Mutating a nanobody against a bacterial OCH1-related mannosyltransferase

The target was a bacterial protein, possibly a single domain, from the group of mannosyltransferase OCH1 and related enzymes: MIPKIIHYCWFGRSPLSELTKQCIASWEKYCPEYKIIRWDENNVDLNSCSFVRQAYKEKKWAFVSDYVRLKVVNEYGGIYLDTDVELIKPLDDLLIYPAYIGL

The starting binder was a nanobody: DVQLQESGGGSVQAGGSLTLSCTASGLTSSFYNMGWYRQAPGKERELIATIYSDGSTLYKDSVQGRFIITRDNTGDNTKSTVTLQMNRLKPEDTAVYYCNTQDPRLGTGTWGQGTRVTVSS

Backbone model:
């Protein structure tokens, strides 16, 4: 069973965009039992891996997020949503199939 | 501004117990989550346990069943205390433990100063 946790990443130390806030609101609206965790410079050790450290220095936020996505889903379970994904229906119908993809 | 004050760190023999405490003040409403991370020397900082405002919890596998996170349900939304009961401690639990709160809907969060836990064999 997949834990009801939504992970997202936000690197670069900028404020959340209005689009991202709208997407997060849709997650709460359609997945009210899910808990959300944000991963950013404040809770991710960017110096633990030379690849991630270099990617961050070069402002390659997508590479940093790709690494963190795999790590946190592996360690804590749940699902990862990109910050440009707006939900229009609940995700629970998909959680009975452990091979969930595309997010 | 939200401020976090931690207490309860120290030294203990393997198999022992410790209780960490984190008090948040300056909250304008109930927190979204409050929890504990730890960082051992030379290791990545890792989330070990968190509790959400509705009382639901998340644990890292390696501490499941040994660590218990709870909150004080006093009803005062501007102040909250979260407790981490750490049982059957092992040398690999040696780390600096940090209290953290985060509201992922707003992208805000605050860290405590950390408290050192040493577990000797």
């Amino acid at each position: 069973m997949i834990p009801k946790i939504i992970h997202y990443c936000w690197f670069g130390r900028s404020p959340l965009s209005e689009l991202t806030k709208q997407c997060i609101a849709s997650w709460e609206k359609y997945c009210p039992e899910y808990k959300i965790i944000r991963w950013d410079e404040n809770n991710v050790d960017l110096n633990s891996c030379s690849f991630v450290r270099q990617a961050y220095k070069e402002k390659k936020w997508a590479f940093v997020s790709d690494y963190v996505r795999l790590k946190v889903v592996n360690e804590y379970g749940g699902i990862y949503l990109d910050t440009d994904v707006e939900l229009i229906k609940p995700l629970d119908d998909l959680l009975i199939y452990p091979a969930y993809i595309g997010l | 501004d939200v401020q976090l004050q931690e207490s309860g760190g120290g030294s203990v023999q393997a198999g022992g117990s410790l209780t960490l405490s984190c008090t948040a003040s300056g909250l304008t409403s109930s927190f979204y989550n409050m929890g504990w991370y730890r960082q051992a020397p030379g290791k990545e900082r890792e989330l070990i346990a968190t509790i959400y405002s509705d009382g639901s919890t998340l644990y890292k596998d390696s501490v499941q069943g040994r660590f218990i996170i709870t909150r004080d349900n006093t009803g005062d939304n501007t102040k909250s205390t979260v407790t981490l009961q750490m049982n059957r401690l092992k040398p690999e639990d040696t780390a600096v433990y940090y209290c953290n709160t985060q509201d992922p809907r707003l992208g805000t969060g605050t860290w405590g100063q950390g408290t050192r836990v040493t577990v000797s064999s």

The site spanned target strands carrying I5, Y8 and K35 to W39, with neighboring loops and helices. The binder's CDR loops mostly met the strands, while its framework reached target N42, N43, K71 and Y76. Numbering is sequential along each chain and follows no antibody scheme. All structures and binding effects described here were computed, not measured.

Round 1 combined R105N and G107I in CDR3 and was predicted to weaken binding greatly. Binder R105 had formed a salt bridge with target E28, which neutral asparagine cannot make, and G107 had grazed target L16 and R38. The variant could not be placed reliably, so its new contacts were unknown.

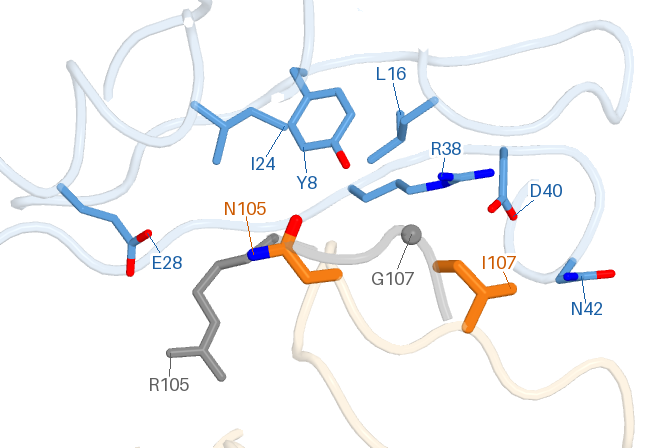
R105N and G107I are overlaid on the earlier pose near target E28 and R38, with old side chains gray, new ones orange and target residues blue. Only one of the repeated predictions is pictured each time, with dashes for its possible hydrogen bonds; some don't hold up in repeat predictions, and the text doesn't count them.

Round 2 tried D54W in CDR2 and P104M in CDR3, and the modelled interface deteriorated sharply. Binder D54 had formed a salt bridge with target K35, while P104 had rested against target Y8 and I36. Larger side chains may have fitted poorly, but no dependable pose emerged to show it.

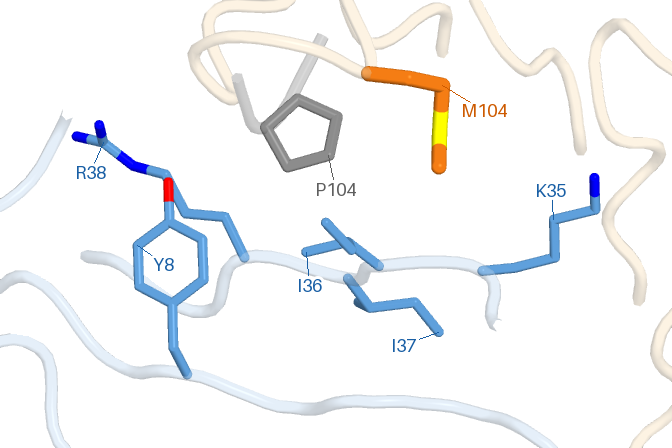
P104M is overlaid on the earlier pose near target Y8 and I36.

In round 3, Y32F in CDR1 with R105I was expected to reduce affinity severely. Phenylalanine lacks the hydroxyl that presumably bonded Y32 to the backbone of target I36, and isoleucine cannot pair with the charge of target E28. Either loss could have mattered, though the binder's placement was uncertain.

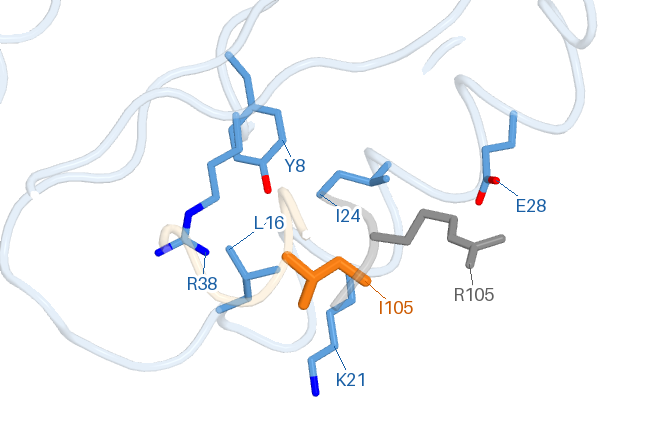
R105I is overlaid on the earlier pose near target I24 and E28.

Round 4 introduced Y52W and S56N in CDR2, and the pair was predicted to strengthen binding. Where tyrosine had packed against target K35, the larger tryptophan also reached target I5, I36 and I37 and hydrogen-bonded to the I36 backbone. S56 had only brushed target K35, whereas N56 packed against it and bonded to the backbone of target E33. Both mutations plausibly helped, and this became the best design so far.

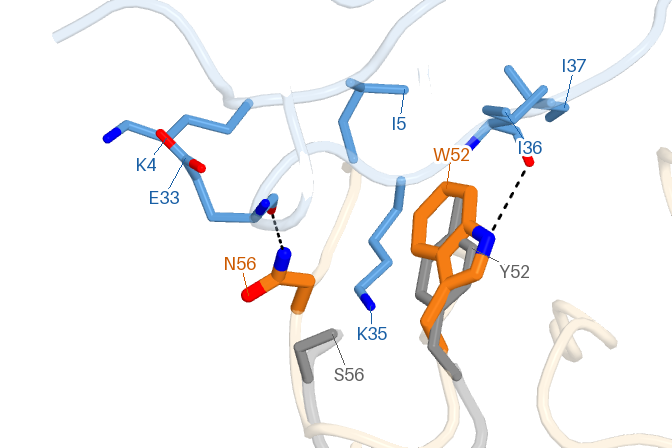
Y52W and S56N are shown with target I5, E33, K35 and I36.

Round 5 added F31H in CDR1 and Q102D in CDR3 to that design, which was then predicted to bind worse. H31 lost a faint contact with target E28. Q102 had packed against target R38 and bonded to its backbone, but the shorter aspartate hardly reached it. Binder W52 also lost its hold on target I36.

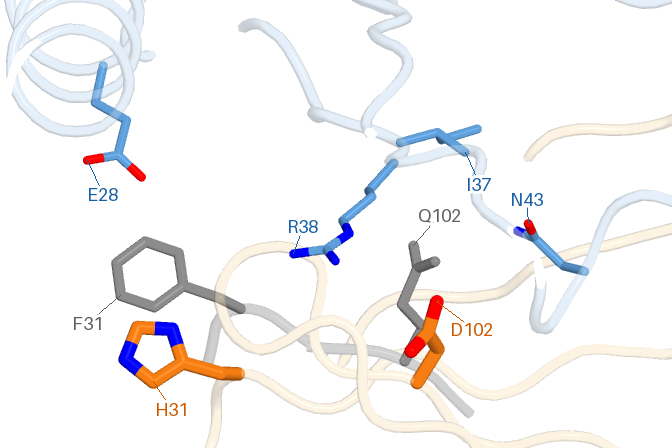
F31H and Q102D are shown with target E28 and R38.

In round 6, N100G and G107K in CDR3 were predicted to be very harmful. G100 gave up a marginal contact with target N42, and K107 only skimmed target R38. These small local changes explained little, although binder W52 again slipped off target I36.

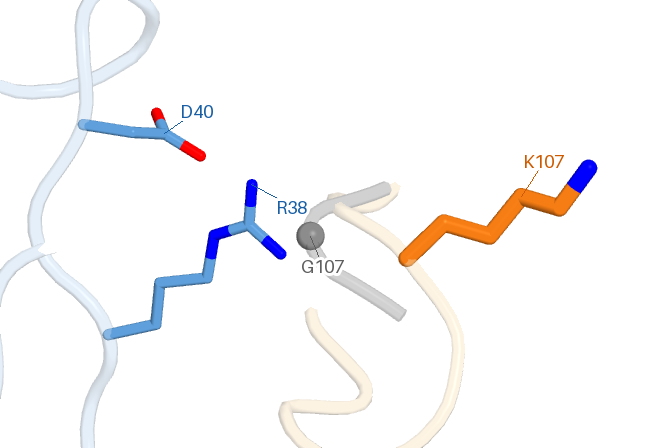
G107K is shown with target R38 and D40.

Round 7 paired L58N in CDR2 with G107Y and was predicted to weaken binding greatly. L58 had nestled against target I5 and Y76, a hydrophobic patch that probably suits asparagine poorly. Without a trustworthy pose, the tyrosine's role could not be judged.

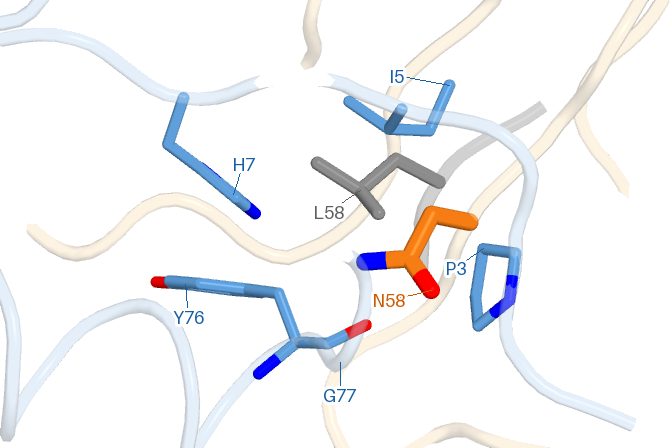
L58N is overlaid on the earlier pose near target I5 and Y76.

With D54L and N100S in round 8, the nanobody was predicted to bind far worse. Leucine removed the charge facing target K35, and serine shortened a side chain that scarcely met target N42. The modelled complex was too uncertain to reveal the cause.

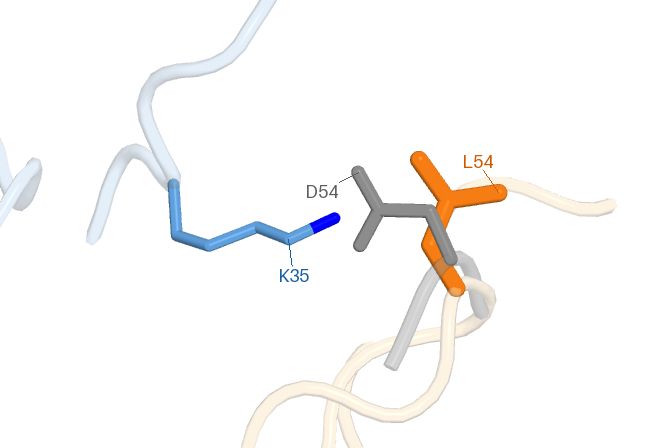
D54L is shown with target K35.

Round 9 tested N56H and Q102F, and the modelled interface deteriorated markedly. The new rings still packed against target K35 and R38, respectively, but the hydrogen bonds to the backbones of target E33 and R38 vanished, as did that from binder W52 to target I36. Packing alone apparently could not compensate.

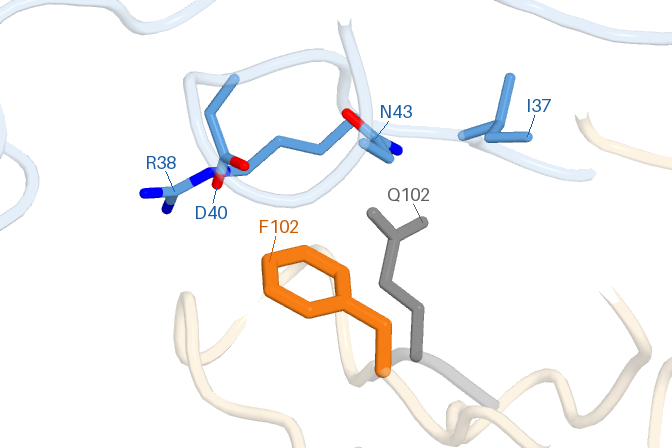
Q102F is shown with target I37, R38 and D40.

Round 10 brought D54M and P104H, which were expected to reduce affinity sharply. Methionine could not preserve the salt bridge to target K35, and histidine replaced a rigid proline that had lain against target I36 and I37. No reliable arrangement was found for the variant.

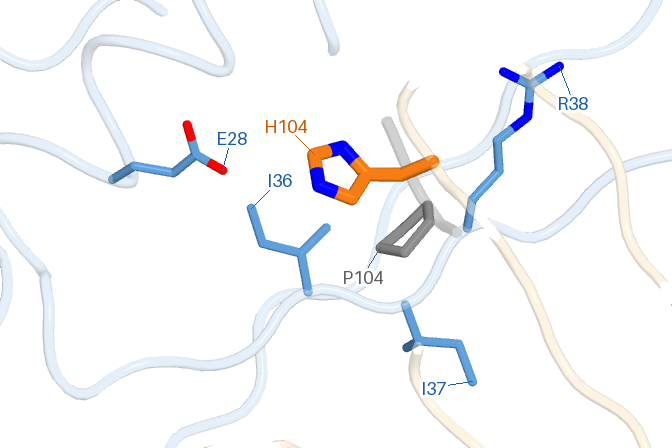
P104H is overlaid on the earlier pose near target I36 and I37.

In round 11, L58W with P104Q was predicted to be very harmful. W58 still met target I5 and Y76, and Q104 kept the backbone hydrogen bond to target Y8. Packing was lost between binder position 104 and target I37, and between binder W52 and target I36, but these changes only partly explained so large a drop.

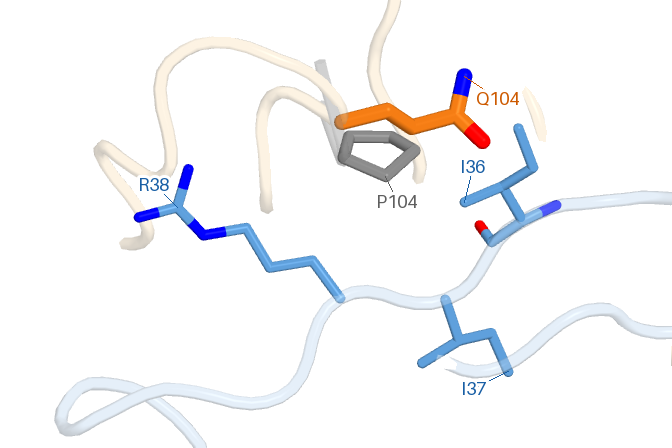
P104Q is shown with target I36, I37 and R38.

Round 12 placed P104K and L106F in CDR3, and the design was predicted to bind much worse. K104 made no lasting contact, giving up target Y8, I36 and I37. F106 gained packing against target I24 and a backbone hydrogen bond to target R38, while binder L58 left target I5, suggesting a wider shift.

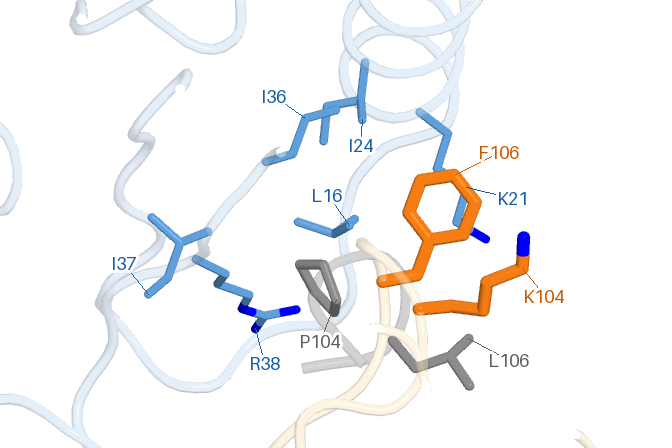
P104K and L106F are shown with target I24, I36 and R38.

Round 13 combined Q102E and G107Y and was predicted to weaken binding severely. E102 traded the bond to the target R38 backbone for one to target N43, and put a negative charge near target D40, probably causing repulsion. Y107 packed against target R38, but binder W52 lost target I36.

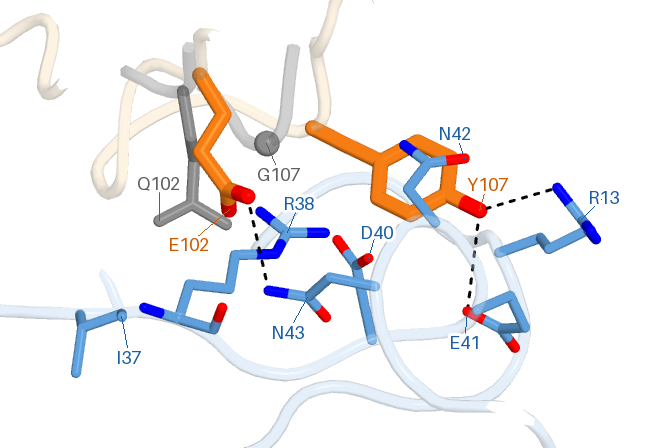
Q102E and G107Y are shown with target R38, D40 and N43.

Round 14 tried D54N and G107Q, and the modelled interface improved. N54 still packed against target K35 without the salt bridge, so that charge pair seemed dispensable here. Where glycine had made only glancing contact, Q107 packed against target R13 and R38 and bonded to the R13 backbone. Binder N56 gained a bond to the backbone of target K4, and binder L58 reached target H7. Neither mutation was tested alone, and both joined W52 and N56 in the best design so far.

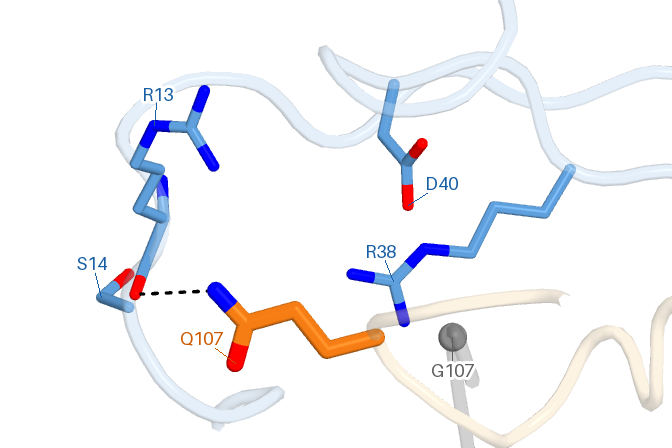
G107Q is shown with target R13 and R38.

In round 15, adding F31H and L106F was predicted to be harmless, with binding about unchanged. H31 replaced packing against target E28 with a hydrogen bond, F106 lost a backbone bond to target R38, and binder Q107 switched its bond from target R13 to E41. Gains and losses may have cancelled, and the pair was not kept.

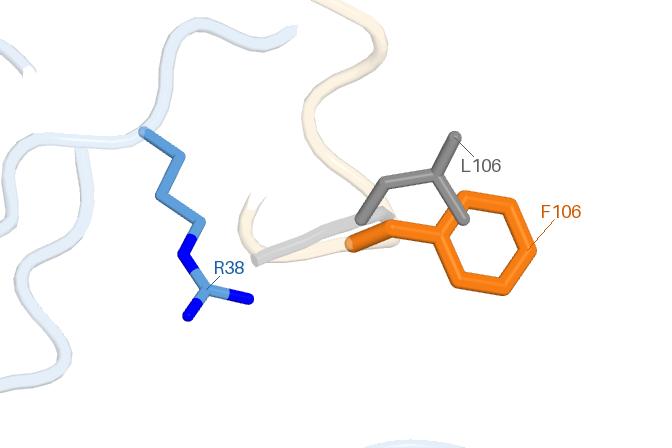
L106F is shown with target R38.

Round 16 tested Q102W and P104I, which were expected to reduce affinity greatly. The original residues had hydrogen-bonded to target R38 and Y8 and covered target I36 to R38. Bulkier replacements may have disrupted that fit, though no credible pose was available to confirm it.

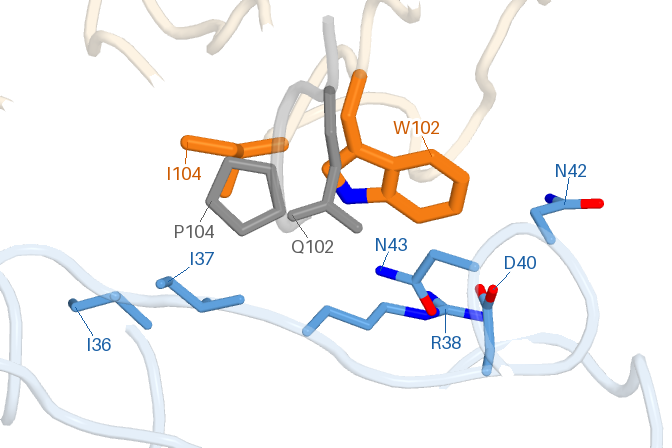
Q102W and P104I are overlaid on the earlier pose near target I36, I37 and R38.

The best design overall carried Y52W, D54N, S56N and G107Q, and was predicted to bind far better than the start: DVQLQESGGGSVQAGGSLTLSCTASGLTSSFYNMGWYRQAPGKERELIATIWSNGNTLYKDSVQGRFIITRDNTGDNTKSTVTLQMNRLKPEDTAVYYCNTQDPRLQTGTWGQGTRVTVSS

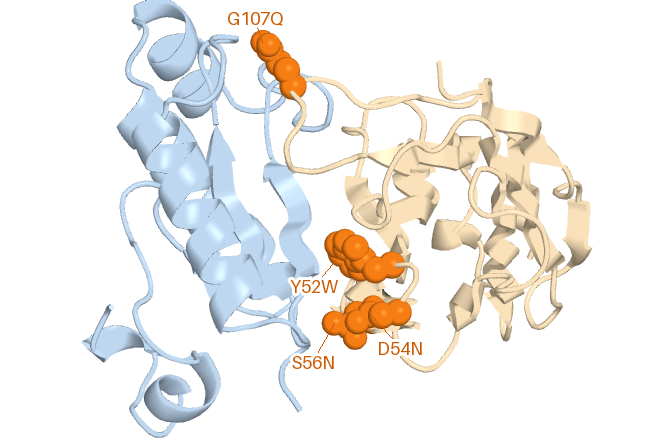
The final complex shows the target in pale blue and the binder in pale orange, with side chains that differ from the start as orange spheres.

The predictions favor a binder that covers the target's K35 to R38 strand and hydrogen-bonds to exposed backbone. In CDR2, that means tryptophan at 52, compact neutral amides at 54 and 56, and leucine at 58 against target I5 and Y76. In CDR3, it means glutamines at 102 and 107, proline at 104 and probably arginine at 105. Binder framework residues Y37, E44, L47, K60, D61 and W111 also carried the interface but were never varied.

The predictions argue against replacing binder P104, placing acidic or aromatic residues at 102, using large hydrophobic residues at 54, or loosening W52 from target I36. Because mutations always came in pairs, each of these preferences remains an inference.